Client: Which surface does my 72-residue minibinder cover on its target, an ACB domain-containing protein from Rhabditida?

Target: MEELKDELASVETSREELAREARIKWTRWQLEQAECEHRAIEWKAYWDWRKKEDKDLWRNKDFANAVDKMSRAGYKGEHGEFEVPEEDKVKLMALYMQATVGDYDGNEKLDCADEWKLLKGRDRIESQREFISLSNRLLTKYGWNPPPGWR

Starting binder: QRAALSLSWDEFIRHLRILARLRRIFGGDDDDDDAAAIFSDDGIRRARRVLSPSDRRLYFFFVFLYKKKKSR

Folding the sequences together gives this model.
């Protein structure tokens, strides 16, 4: 009878230790899941923030290519001078500012300031599309005159 | 003095030429970051090494405007 009591007490002690170990492992597992979940939330928030920032000036290859084409504006060649009317100049500059910087910031020293004011609230993608459209129209109407050596 | 700069058409076209040049120099496999890389802290440091003083002044005018809007 006394041996049976000692054996039962020993079994109970072993069960208590196993239960405590299981509780410790369960708590660690819960902390690990919470940490993973928190990292996943942080990563999603960062990725969502980055996608909003991806409306940045240089993520649309078509806009970047339009910038490159217009960088050649005013080149003289055998087809005459690429010459942009003043109205189109300020409009193109304003579209560039809206597409890159965003809404007009109060700088009245820019030649495009009045046109840039009119674009307030226009989203970046639409401003890029209009910039691409206007630049292509100007190059078509007034000619594209590459520098010597471009072929 | 940066806020005192006017922006004429000729200066605007020159800015576009600077960007096209930097894009060719800094171009890499990650198309998503090519333009953002130009105005990043690393891009600014690299641009300072390759741009003339007058080109740097115009480039930094746009860096200032770009970063000012990003901080809001």
């Amino acid at each position: 009878m006394e041996e049976l009591k000692d054996e039962l007490a020993s079994v109970e002690t072993s069960r208590e230790e196993l239960a405590r170990e299981a509780r410790i492992k369960w708590t660690r597992w819960q902390l690990e899941q919470a940490e993973c979940e928190h990292r996943a939330i942080e990563w999603k928030a960062y990725w969502d923030w980055r996608k909003k920032e991806d409306k940045d000036l240089w993520r649309n290859k078509d806009f970047a290519n339009a910038v490159d084409k217009m960088s050649r504006a005013g080149y003289k060649g055998e087809h005459g001078e690429f010459e942009v009317p003043e109205e189109d100049k300020v409009k193109l500059m304003a579209l560039y500012m809206q597409a890159t910087v965003g809404d007009y910031d109060g700088n009245e020293k820019l030649d495009c300031a009045d046109e840039w004011k009119l674009l307030k609230g226009r989203d970046r993608i639409e401003s890029q599309r209009e910039f691409i459209s206007l630049s292509n129209r100007l190059l078509t109407k007034y000619g594209w005159n590459p520098p010597p050596g471009w072929r | 003095q940066r806020a005192a700069l006017s922006l004429s058409w000729d200066e605007f076209i020159r800015h576009l030429r600077i960007l096209a040049r930097l894009r060719r120099i800094f171009g890499g496999d990650d198309d998503d970051d090519d333009a953002a890389a130009i105005f990043s802290d690393d891009g600014i440091r690299r641009a300072r090494r390759v741009l003339s003083p007058s080109d740097r002044r115009l480039y930094f005018f746009f860096v200032f405007l770009y970063k000012k809007k990003k901080s809001r």

Consultant: It covers a mostly helical patch, including the target's nonpolar V67, M70, L92, M93 and V101 and aromatic Y96, plus the loop from K109 to D111. Every structure and binding effect here is computed, a plausible estimate rather than a measurement. Each variant is compared with the incumbent, the best design so far.

Client: What do the binder substitutions L7->N and F39->M do together?

Consultant: The calculation disfavors them. Loop residue L7 makes a backbone hydrogen bond with target D111, whereas N7 rests against target L110 in a shifted pose. Position 39 has no consistent contact either way. Neither substitution can be blamed alone.

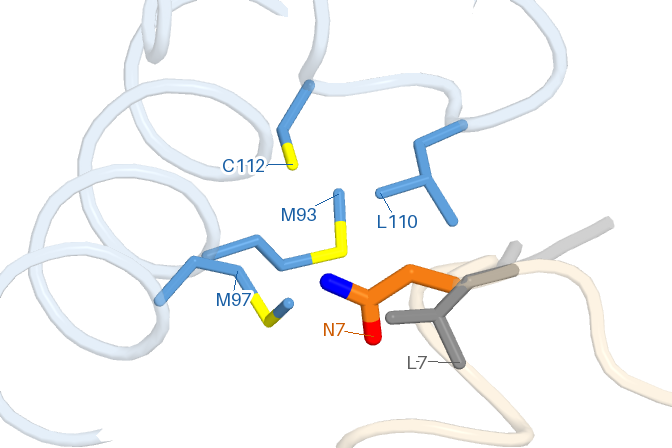
L7->N near target M93, M97, L110 and C112, with the old side chain gray, the new orange and target residues blue. In every panel, a dashed line is a polar contact in that particular model; the description keeps to bonds found in a majority of the models.

Client: And A3->L with A20->P?

Consultant: That is predicted to be strongly deleterious. Loop residue A3 has no stable contact, while A20, in helix 1, lies against target D68. The variant cannot be placed reliably. Proline may disrupt the helix, though its effect is not isolated.

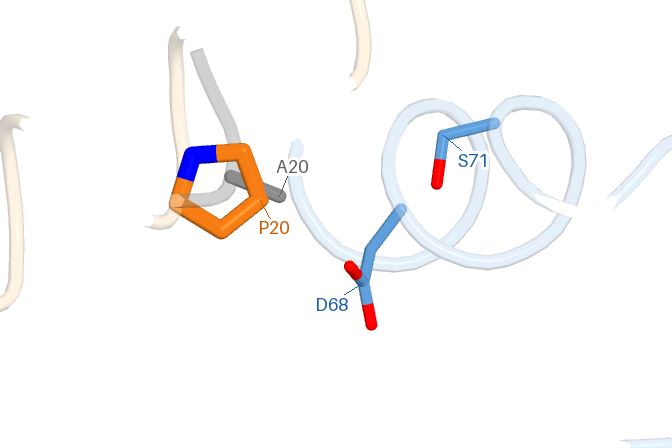
A20->P beside target D68 and S71.

Client: What about L65->K?

Consultant: It is disfavored. In helix 4, lysine retains leucine's contact with target V101 and adds a salt bridge to D105, but the pose shifts and binder K69 leaves V101. The charge pair apparently cannot make up for leucine's nonpolar fit.

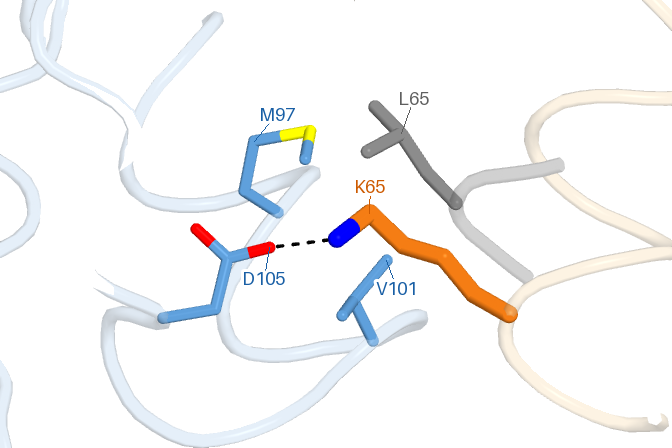
L65->K with target M97, V101 and D105.

Client: How do L7->M and L16->Q fare?

Consultant: The calculation strongly disfavors them. L16, in helix 1, nestles among target V67, M70, S71 and Y96, and L7 bonds to target D111; the variant has no trustworthy pose. A polar amide probably suits L16's greasy site poorly, but position 7 may contribute.

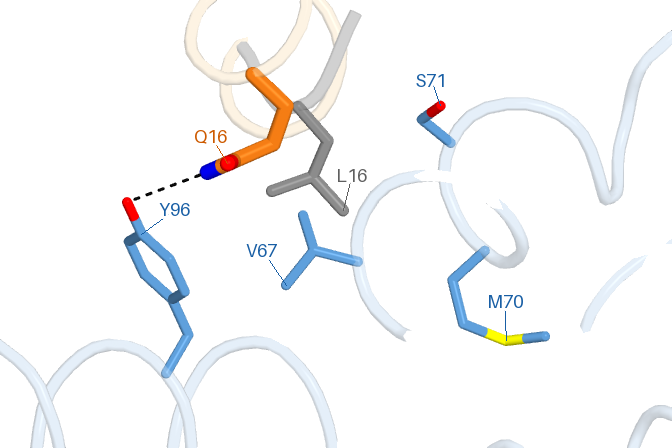
L16->Q among target V67, M70, S71 and Y96.

Client: And L16->R alone?

Consultant: It is predicted to be strongly deleterious. Leucine's packing again gives way to an uncertain placement, this time through a single substitution. The site seems to need a nonpolar side chain, as burying a charge is costly.

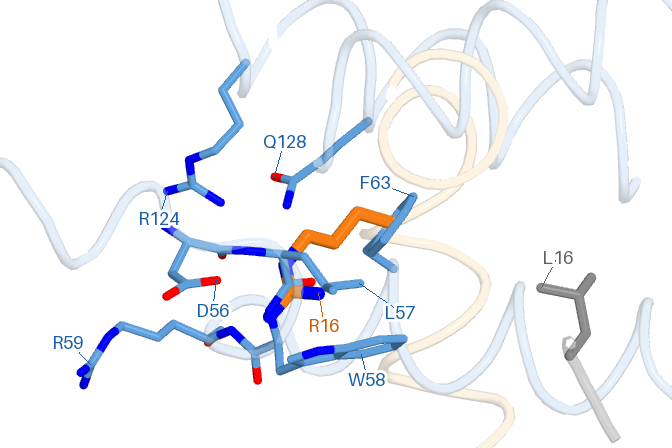
L16->R, with the variant overlaid on the earlier pose, and target residues including L57, W58 and F63.

Client: What happens with S6->H and K70->R?

Consultant: The pair is favored and becomes the incumbent. In the binder's opening loop, S6 only touches target K109. H6 lies against K109 and L110 and hydrogen-bonds to D111 and the K109 backbone. Binder L7 gains a backbone bond to K109, and binder D33 meets target A64. Position 70 has no lasting contact before or after, so histidine's polar ring is the likelier contributor, though untested alone.

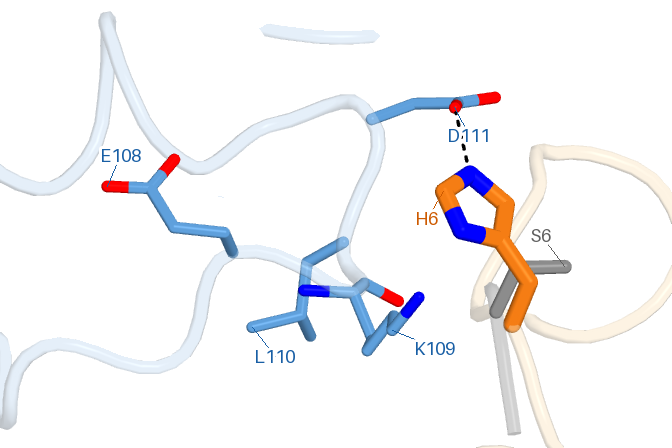
S6->H beside target E108, K109, L110 and D111.

Client: What does F39->M do by itself?

Consultant: It is strongly disfavored. F39, in helix 2, only grazes target Y96, and methionine makes no consistent contact. The pose shifts, separating binder H6 from target L110 and binder D33 from target A64. Perhaps the ring supports the binder's own fold.

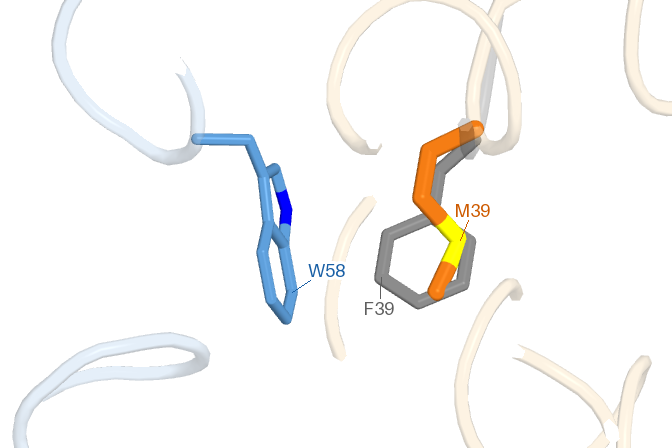
F39->M near target W58, with the old binder overlaid on the new pose.

Client: And L5->I?

Consultant: It is predicted to be neutral, so the incumbent stays. Either isomer just brushes target K109 from the loop, although binder H6 loses its contact with target L110.

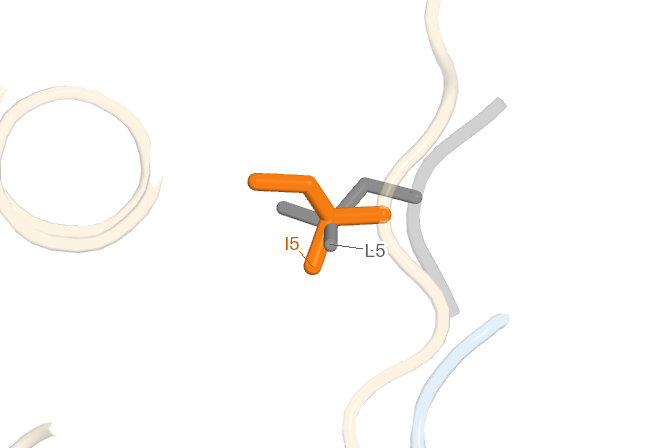
L5->I, with no target residue near enough to draw.

Client: How about K69->N?

Consultant: This is predicted to be beneficial and is carried forward. In helix 4, asparagine keeps lysine's contact with target V101 and adds a hydrogen bond to the D103 backbone. Binder R70 gains one to target T100's backbone, while binder R17 loses one to target A73's. The shorter amide seems well sized for this target loop.

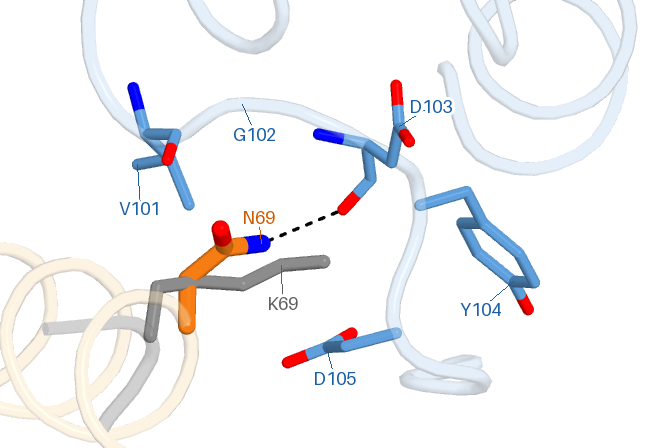
K69->N alongside target V101 through D105.

Client: What of R21->F with D31->G?

Consultant: The calculation disfavors them. Position 21, in helix 1, has no steady partner in either form. Glycine removes a like-charge pairing between the binder's loop and target E53, and binder Y66 reaches target T100, but binder D33 leaves target N60. A looser loop or an exposed phenylalanine might outweigh the relief.

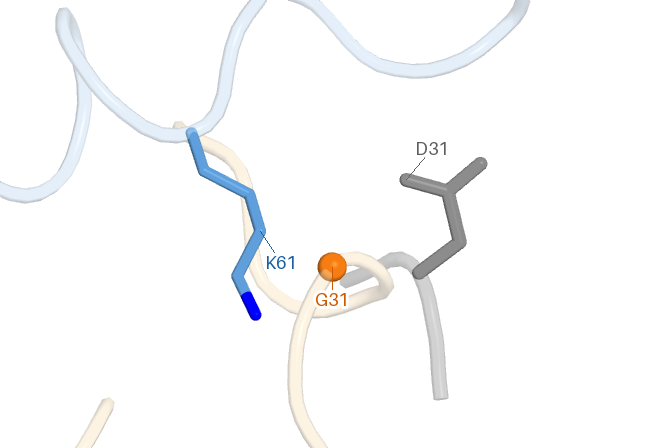
D31->G near target K61, with the old binder overlaid on the new pose.

Client: And L5->I combined with D32->E?

Consultant: The prediction is neutral, and neither is kept. Position 5 still skims target K109, and neither acid at loop position 32 engages the target.

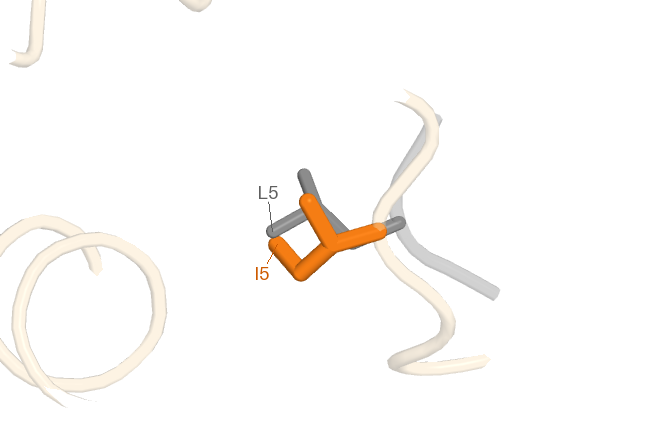
L5->I, with no target residue within drawing range.

Client: What does F12->Y do?

Consultant: It is predicted to be strongly deleterious. Both rings sit against target M93 and Y96 from helix 1, and tyrosine adds a hydrogen bond to the L92 backbone. Binder R17 regains target A73, but binder H6 loses target L110 and binder R70 loses its bond to target V101's backbone. Burying the hydroxyl may cost more than its bond repays.

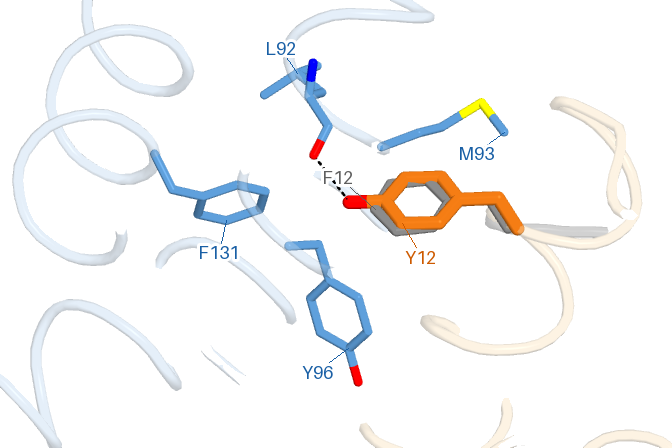
F12->Y among target L92, M93, Y96 and F131.

Client: And W9->Q?

Consultant: That is disfavored. W9, in helix 1, spans target M70, V84, K89, L92 and M93. Glutamine instead touches target E86, K89 and V90, with a backbone hydrogen bond to D111, while binder N69 loses its bond to target D103. A smaller, polar side chain presumably cannot replace the indole's broad nonpolar face.

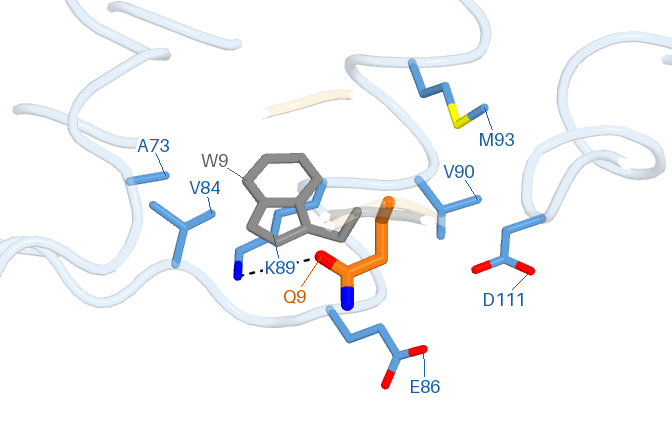
W9->Q with target residues including V84, E86, K89, V90 and M93.

Client: How does L7->A fare?

Consultant: The calculation strongly disfavors it. In the incumbent, L7 presses against target M93 and L110 and pairs its backbone with K109 and D111. Alanine holds none of these contacts, suggesting that leucine's bulk positions the loop for backbone pairing.

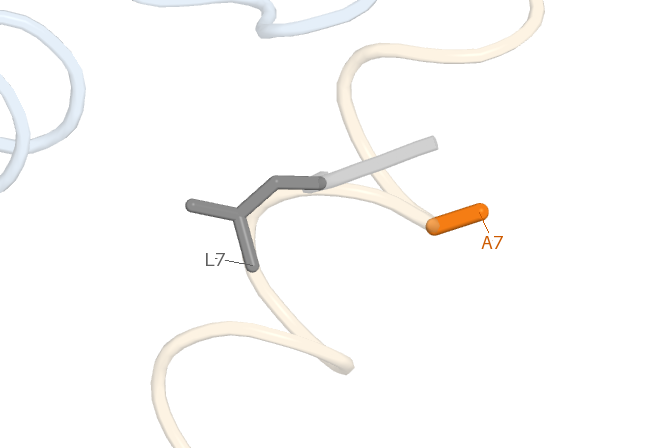
L7->A, with the old binder overlaid on the new pose and no target residue near enough to draw.

Client: What about A35->S?

Consultant: It is predicted to be deleterious. A35, in helix 2, sits against target T100, which serine hardly reaches. Binder N69 gains a bond to target V101's backbone, but binder D33 loses target N60. Alanine probably suits both this small contact and the helix better.

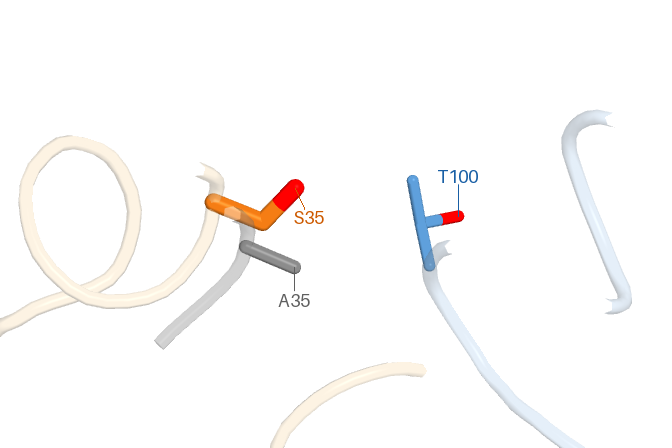
A35->S beside target T100.

Client: And S8->N with R46->E?

Consultant: They are strongly disfavored. Loop position 8 grazes target M93 and D111 either way, and position 46, in helix 3, has no regular contact. Binder A20, D33 and A35 lose target D68, N60 and T100, respectively. The substituted residues' own contacts don't explain this.

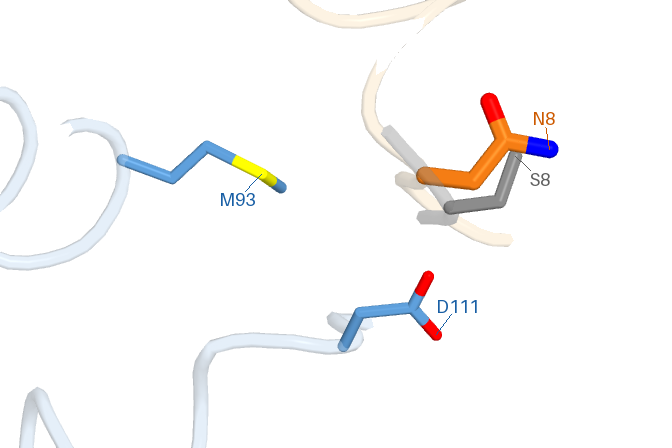
S8->N near target M93 and D111.

Client: Which design comes out best?

Consultant: The one carrying S6->H, K69->N and K70->R. The calculation strongly favors it over the start and models its interface confidently.

Final binder: QRAALHLSWDEFIRHLRILARLRRIFGGDDDDDDAAAIFSDDGIRRARRVLSPSDRRLYFFFVFLYKKNRSR

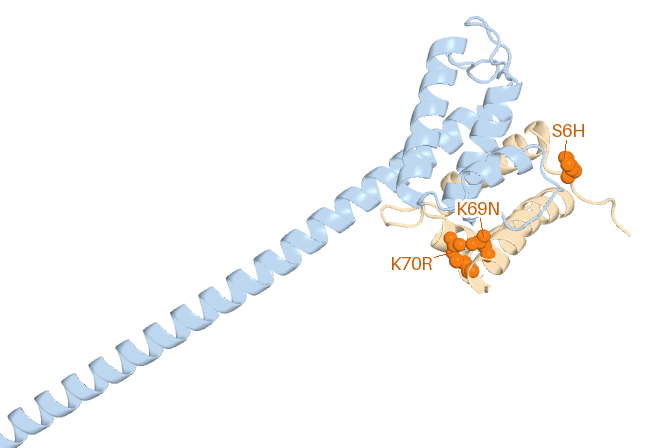
The final complex, with the target pale blue, the binder pale orange and side chains changed from the start as orange spheres.

Client: What does this target want from a binder?

Consultant: The predictions favor a nonpolar center: binder L7 against target M93 and L110, a large aromatic at binder position 9, phenylalanine at 12, and leucines at 16 and 65. They also favor retaining the binder's small A35 and aromatic F39. At the edges, they prefer polar groups that reach the target's backbone: asparagine at 69, and histidine at 6 introduced together with arginine at 70.

They argue against polar or charged replacements at the nonpolar positions, even ones that add a hydrogen bond or salt bridge, against trimming L7, and probably against proline in helix 1.